The target was a PemK/MazF family toxin of a type II toxin-antitoxin system, from Lidleunavirus.

Target sequence: MQREIQQGEIYWSSQPFIKCHIQKGSRPYLVISSRNSRGYVTVLPVTSKIKIIANRDNIVVKGKRNQVLLDQPQTVPISTLGRYLDRLNPEEVNEILIAMFDYFSCFK

Starting minibinder sequence: MRRRRLTNEEFYEGLQEIVDFLEENEIPREDADVINRNFAAIAYYLQEQAERQGDKKILKKLKKLAKRMQKLQKKYGVPDLLAELD

This is the structural model for those sequences.
């Protein structure tokens, strides 16, 4: 039975993106693209540790402020996604994609 | 927040601007690496949207743009993240 993952959904998952010799537990990931027929999704890391730094955008997860790390997209197997956490509406997902474009302007 | 959603063409134009910039300029590899990852994420999003909508024109344009980006990926020594756009 194959799960159907939707854009905007946030899942717990353990993806390697921390430069640390310690194994990390689950972190939330936002799905921005789903290729269910191929079994992969493209995700962005989400953190509840709010910092004022470039390359982040603010979102609300379960009523609490979180941030999306715009410069760390990953394409991962759907099987690596754990528990469902929350979902952004389509307008919120669109805002994240625009922010990714805005981040690009920092290199011009 | 009341931002309007971008159309497929507007997403494509944003991706095209990134490629145009990289073809006309040189930047450090570490910056190209970040751009490469962001480009790929947006490109796959656009591919999914266009496929769902039957937007064959955007899909054709995106494939051509992806080939241009893959040359830049090789130029900068960053990973080919676009193999699945064929």
């Amino acid at each position: 039975m194959q799960r159907e993952i939707q854009q905007g959904e946030i899942y717990w998952s353990s993806q390697p993106f921390i430069k640390c010799h310690i194994q990390k537990g689950s972190r939330p990931y936002l799905v921005i693209s789903s290729r269910n027929s191929r079994g992969y999704v493209t995700v962005l890391p989400v953190t509840s540790k709010i910092k004022i730094i470039a390359n982040r955008d603010n979102i609300v997860v379960k009523g609490k402020r979180n941030q999306v790390l715009l410069d760390q997209p990953q394409t991962v197997p759907i099987s690596t996604l754990g528990r469902y956490l929350d979902r952004l509406n389509p307008e919120e997902v669109n805002e994240i994609l625009i922010a990714m474009f805005d981040y690009f302007s920092c290199f011009k | 927040m009341r931002r309007r959603r971008l159309t497929n063409e507007e997403f494509y134009e944003g991706l095209q601007e990134i490629v145009d910039f990289l073809e006309e300029n040189e930047i450090p590899r570490e910056d190209a690496d970040v751009i490469n990852r962001n480009f790929a994420a947006i490109a796959y999003y656009l591919q999914e949207q266009a496929e769902r909508q039957g937007d064959k024109k955007i899909l054709k344009k995106l494939k051509k743009l992806a080939k241009r980006m893959q040359k830049l990926q090789k130029k900068y020594g960053v990973p080919d993240l676009l193999a699945e756009l064929d």

All structures and binding effects described here were computed, and none was measured.

The first mutant changed the binder's N to H at position 38 and Y to D at position 45, both in helix 2. N38 had touched target M100, and Y45 target Q7 and L97. Its predicted binding was judged far worse than the starting design's. No reliable complex emerged, but replacing a ring with a charge beside a leucine may have cost nonpolar packing.

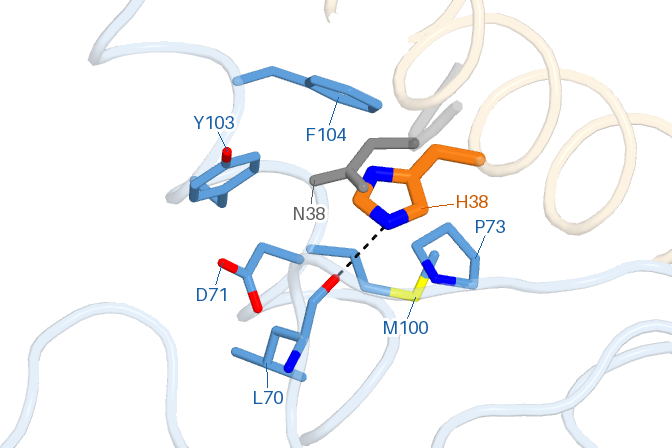
N to H at position 38 near target M100, Y103 and F104, with the old side chain gray, the new one orange and target residues blue. Here and below, any dashes link polar atoms that lie close in one sampled model; only those that persist from model to model count as bonds in the text.

Next came F to Q at position 11, in helix 1, and E to Y at position 84, in the tail. F11 had rested on target L97 and F101, while E84 grazed target R35 and R38. The modelled grip tightened, and this became the parent sequence. Q11 kept only L97, Y84 still grazed both arginines, and binder Y45 gained target V93. Those contacts did not readily explain the gain.

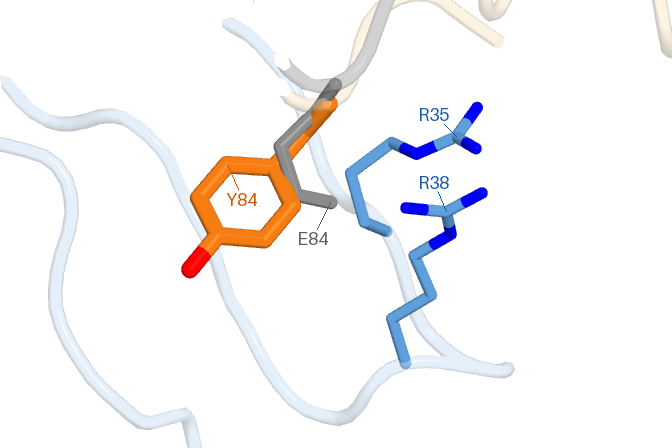
E to Y at position 84, beside target R35 and R38.

R to V at position 5 was paired with D to P at position 31. R5, in the opening loop, had brushed target N94, and D31 in helix 2 had lain against target F107. These swaps were predicted to leave a much weaker binder. It could not be placed confidently, and proline, lacking a backbone NH, may have disturbed the helix.

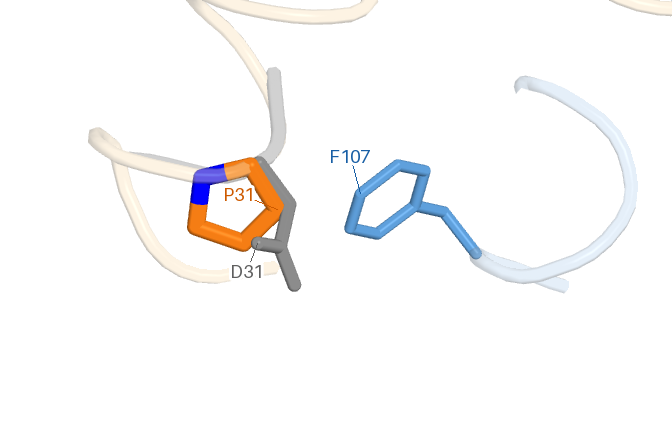
D to P at position 31, beside target F107.

A single edit, I to V at position 42, shortened a helix 2 residue touching target M100 and F101. Predicted binding deteriorated. V42 kept both partners and added target L97, but with one carbon fewer it probably filled this hydrophobic space less well.

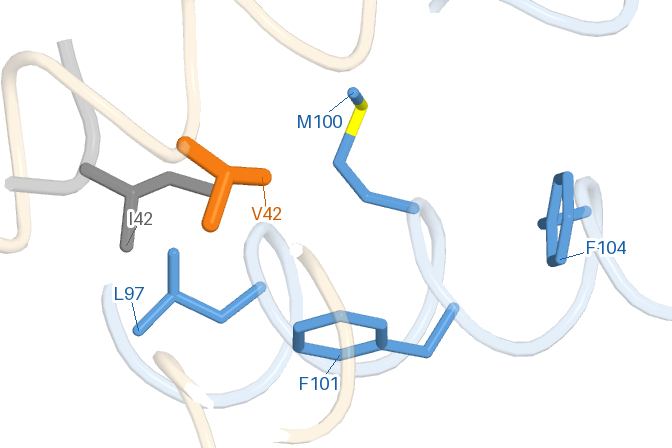
I to V at position 42, among target L97, M100, F101 and F104.

Another mutant combined F to E at position 21, in helix 1, with D to V at position 31. The old residues had touched target K108 and F107, respectively. The computed grip loosened greatly. V31 kept F107, but E21 found no lasting partner, and binder L6, I42 and Y45 each lost some packing. Removing the ring may have unsettled the wider interface.

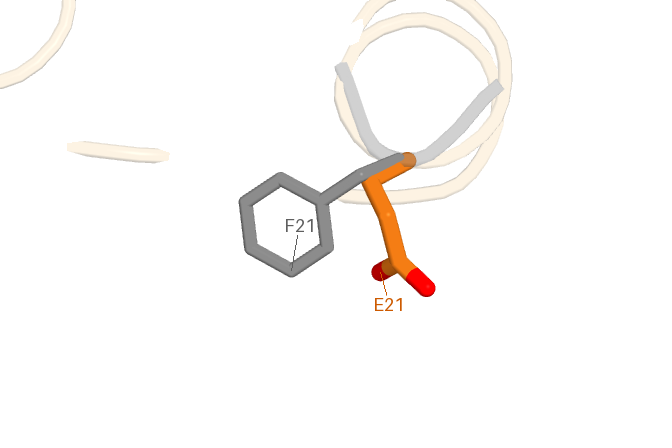
F to E at position 21, with the parent binder superposed on the mutant's pose.

N to L at position 38 came with D to N at position 86. In the parent sequence, N38 hydrogen-bonded to the backbone of target L70, and the terminal D86 skimmed target R35 and R38. The predicted effect was to improve binding greatly, and both edits were carried forward. L38 nestled against target M100, Y103 and F104, binder E17 gained target F104, and N86 only brushed target R38. Leucine's fit to this hydrophobic patch was the likeliest explanation, although neither edit was tested alone.

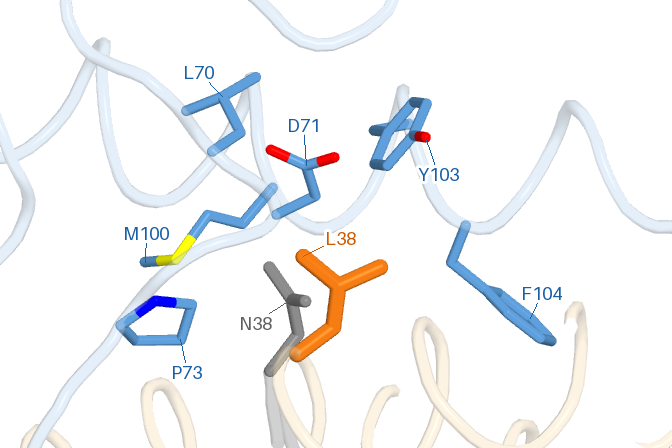
N to L at position 38, among target L70, M100, Y103 and F104.

Helix 2 then received A to M at position 41 and E to R at position 48. A41 had touched target P73, while E48 hydrogen-bonded to target Q7, S33 and the S34 backbone. Against the parent sequence, computed binding was judged much worse. With no dependable pose, crowding at 41 and broken hydrogen bonds at 48 were both plausible causes.

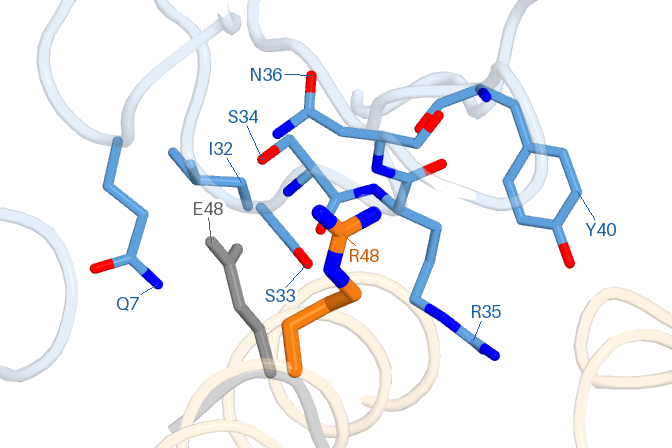
E to R at position 48, overlaid on the parent's pose near target Q7, S33 and S34.

L to E at position 6 was tried with L to M at position 15. L6 had contacted target L97, I98 and F101 and made a backbone hydrogen bond to target N94; L15 grazed target F101. The modelled grip neither tightened nor loosened appreciably, and the parent sequence stayed. E6 had no stable contact, M15 brushed target F104, and binder R4, R5 and Q11 lost contacts. New packing, from binder I18 to target F107 and K108 and from binder L38 to target P73, may have compensated.

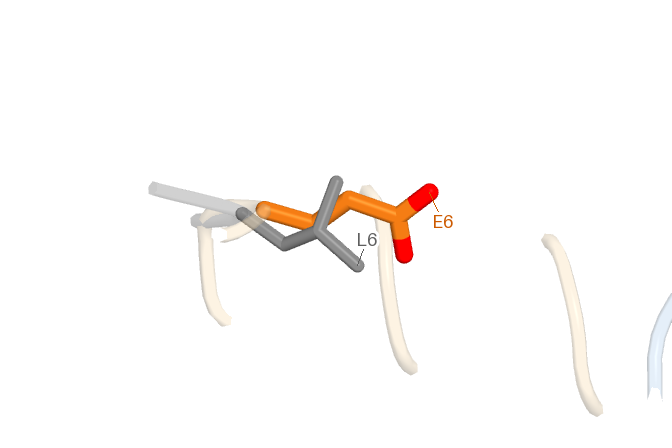
L to E at position 6, with the parent binder superposed on the mutant's pose.

The next edits were Q to K at position 16 and L to T at position 38. Q16 had no regular partner, whereas L38 touched target M100, Y103 and F104. The swaps were expected to leave a far weaker binder. K16 remained unengaged and T38 kept only M100; binder E17 lost target F104, though L15 gained target F101. Threonine was probably too short and polar for the patch.

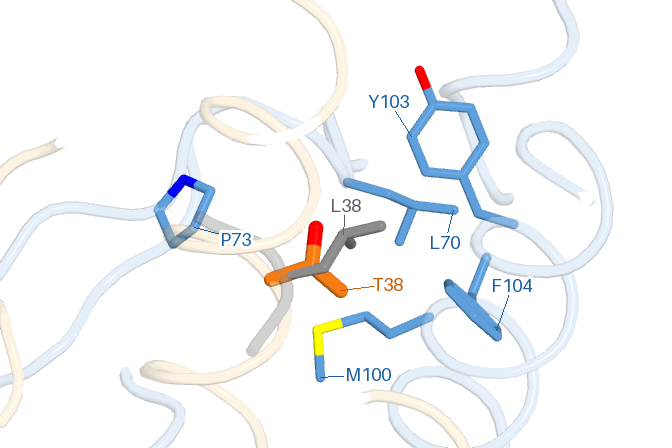
L to T at position 38, near target M100, Y103 and F104.

F to Y at position 21 accompanied L to Q at position 38. F21 had met target F104 and K108, and L38 its hydrophobic patch. Predicted binding deteriorated sharply. Y21 kept both partners, while Q38 touched target Y103 and hydrogen-bonded to the target L70 backbone. Binder E17 lost its packing and salt bridge, and E48 its bond to target S33. As with asparagine at 38, a hydrogen bond seemed a poor substitute for nonpolar packing.

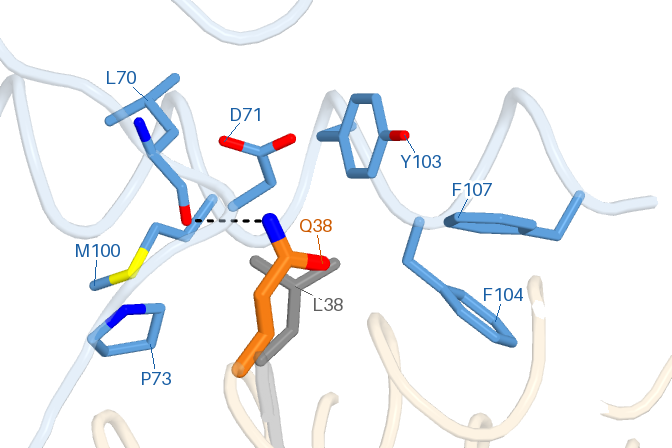
L to Q at position 38, near target L70, M100, Y103 and F104.

A to R at position 41 was combined with Y to F at position 84. A41 had touched target P73; Y84 lay against target Y40 and T75, with backbone hydrogen bonds to target R35 and Y40. The computed effect was to reduce binding greatly. No trustworthy pose resulted, but fitting a long, charged arginine into alanine's space seemed more disruptive than removing a hydroxyl.

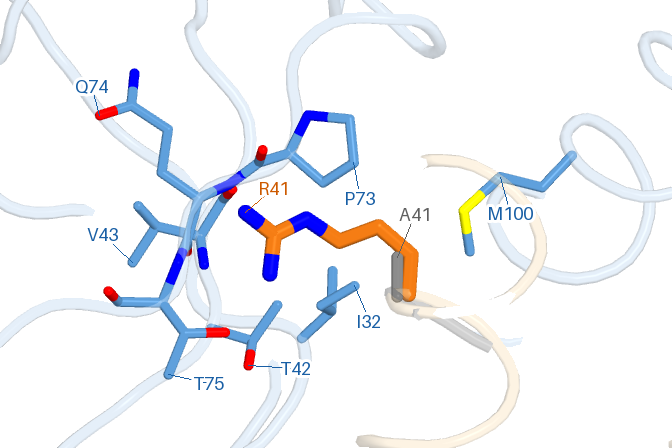
A to R at position 41, overlaid on the parent's pose near target I32, P73 and M100.

Q to H at position 47 altered a helix 2 residue that had hydrogen-bonded to target R35. Predicted binding was judged better, and this mutant became the parent sequence. H47 packed against that arginine, binder R37 gained packing with target D71, and binder L38 with target L70 and D71. The ring's flat surface and this added packing perhaps outweighed contacts lost by binder L6, E17 and E48.

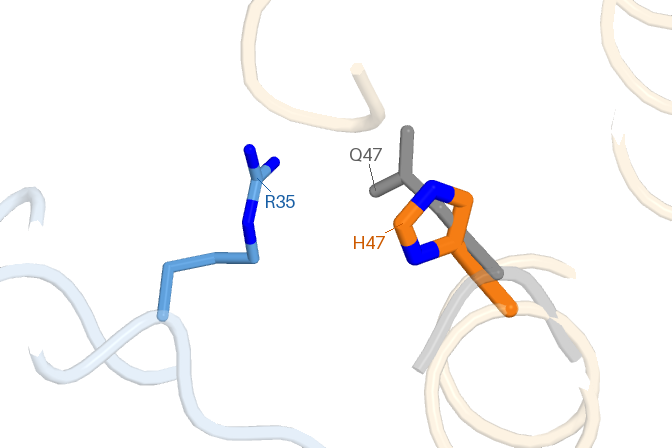
Q to H at position 47, beside target R35.

I to E at position 18 was joined by N to D at position 86. I18, in helix 1, had rested on target F104, and N86 made a backbone hydrogen bond to target R35. The modelled grip loosened drastically. The complex was uncertain, but burying a carboxylate against phenylalanine was a likely penalty.

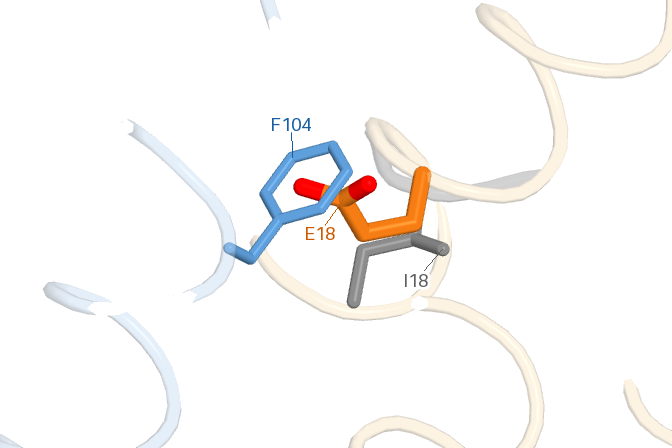
I to E at position 18, overlaid on the parent's pose beside target F104.

Then came D to M at position 31 and Y to S at position 44. D31 had touched target F107; Y44 covered target S33 and T42 and made a backbone hydrogen bond to S33. The swaps left a much weaker predicted binder. No clear pose was found, and either the lost ring or the lost charge could have contributed.

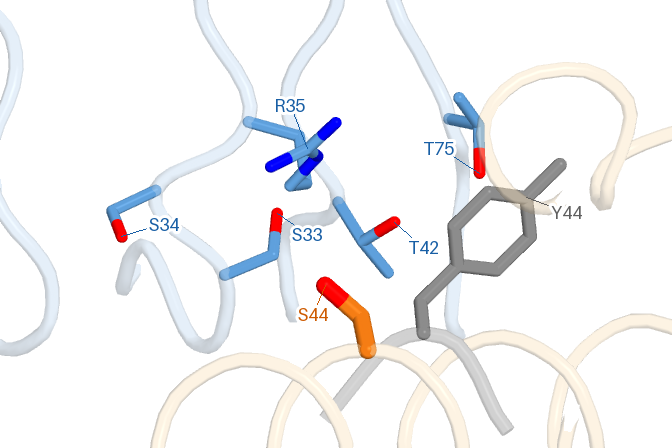
Y to S at position 44, near target S33 and T42.

I to L at position 18 reshaped the side chain lying on target F104. Computed binding deteriorated severely. There was no reliable structure to explain so large an effect, but because the two residues are isomers, shape apparently mattered beyond hydrophobicity.

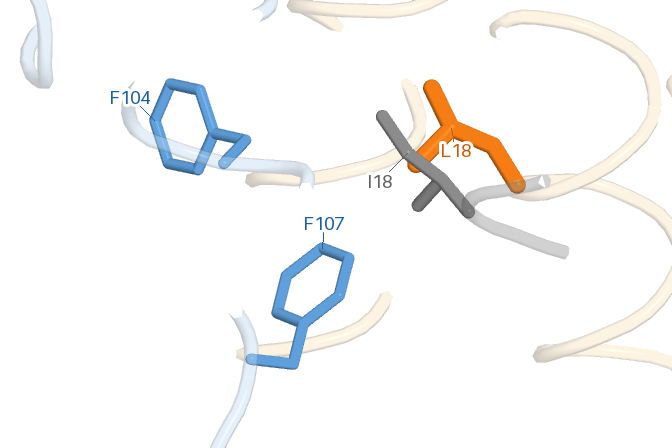
I to L at position 18, near target F104 and F107.

R to K at position 4 went with D to Y at position 31. R4 had made a backbone hydrogen bond to target N94, and D31 touched target F107. The predicted effect was a steep reduction in binding, with no credible pose. Lysine offers the same backbone, so suspicion fell on position 31, where aspartate may have stabilized the start of helix 2.

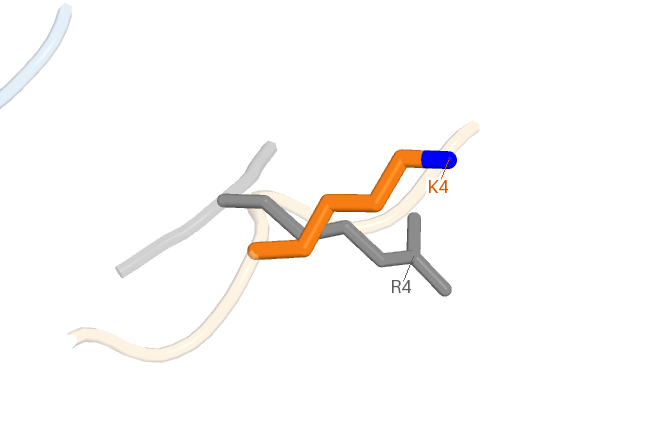
R to K at position 4, overlaid on the parent's pose.

F to K at position 21 was paired with Y to F at position 45. F21 had touched target F104 and K108, and Y45 target Q7, V93 and L97. The computed grip loosened markedly. F45 kept its partners and binder Q11 gained target F101, but K21 retained only K108. Losing aromatic contact while bringing like charges together was a plausible cause.

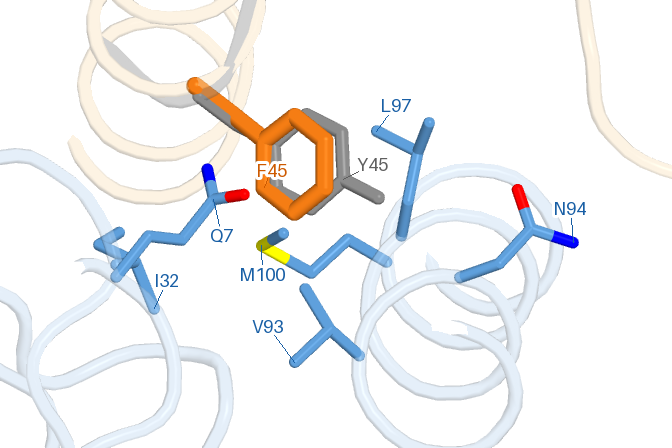
Y to F at position 45, near target Q7, V93 and L97.

A to V at position 41 enlarged a residue touching target P73 and M100. The swap was predicted to leave a far weaker binder. As with methionine and arginine there, no confident placement emerged, suggesting little room beyond a methyl group.

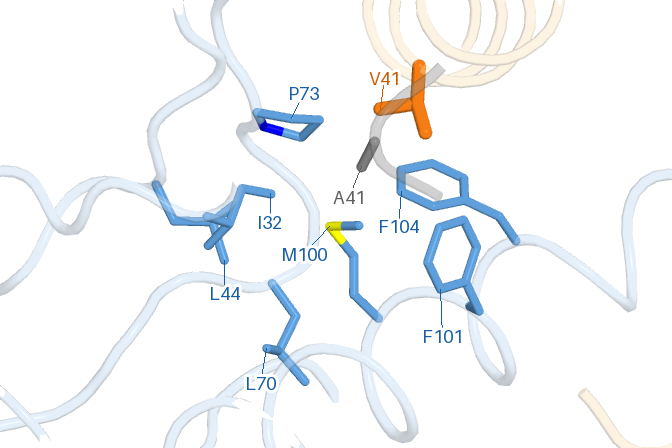
A to V at position 41, among target I32, L44, P73 and M100.

The best design carried F to Q at position 11, N to L at 38, Q to H at 47, E to Y at 84 and D to N at 86. Its interface was confidently modelled, and its predicted binding was far better than the starting design's.

Final sequence: MRRRRLTNEEQYEGLQEIVDFLEENEIPREDADVINRLFAAIAYYLHEQAERQGDKKILKKLKKLAKRMQKLQKKYGVPDLLAYLN

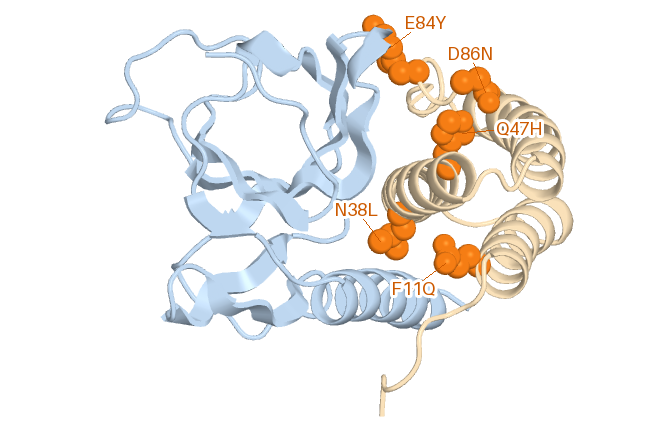
The final complex, with the target pale blue, the binder pale orange and side chains that differ from the start as orange spheres.

Overall, the predictions favored closely fitted nonpolar side chains against target P73, L97, M100, F101, Y103 and F104: leucine at binder position 38, alanine at 41, isoleucine at 18 and 42, and phenylalanine at 21. Around this core, they favored histidine at 47 against target R35, and keeping binder D31 beside target F107 and binder Y44, Y45 and E48 near target Q7 and S33. Only positions 18, 41, 42 and 47 were tested singly, so the other preferences were less certain. The opening loop's packing at position 6 appeared dispensable. The predictions argued against polar residues at 38, charges at 18 or 21, added bulk at 41, and assuming that a similar side chain would fit the core equally well.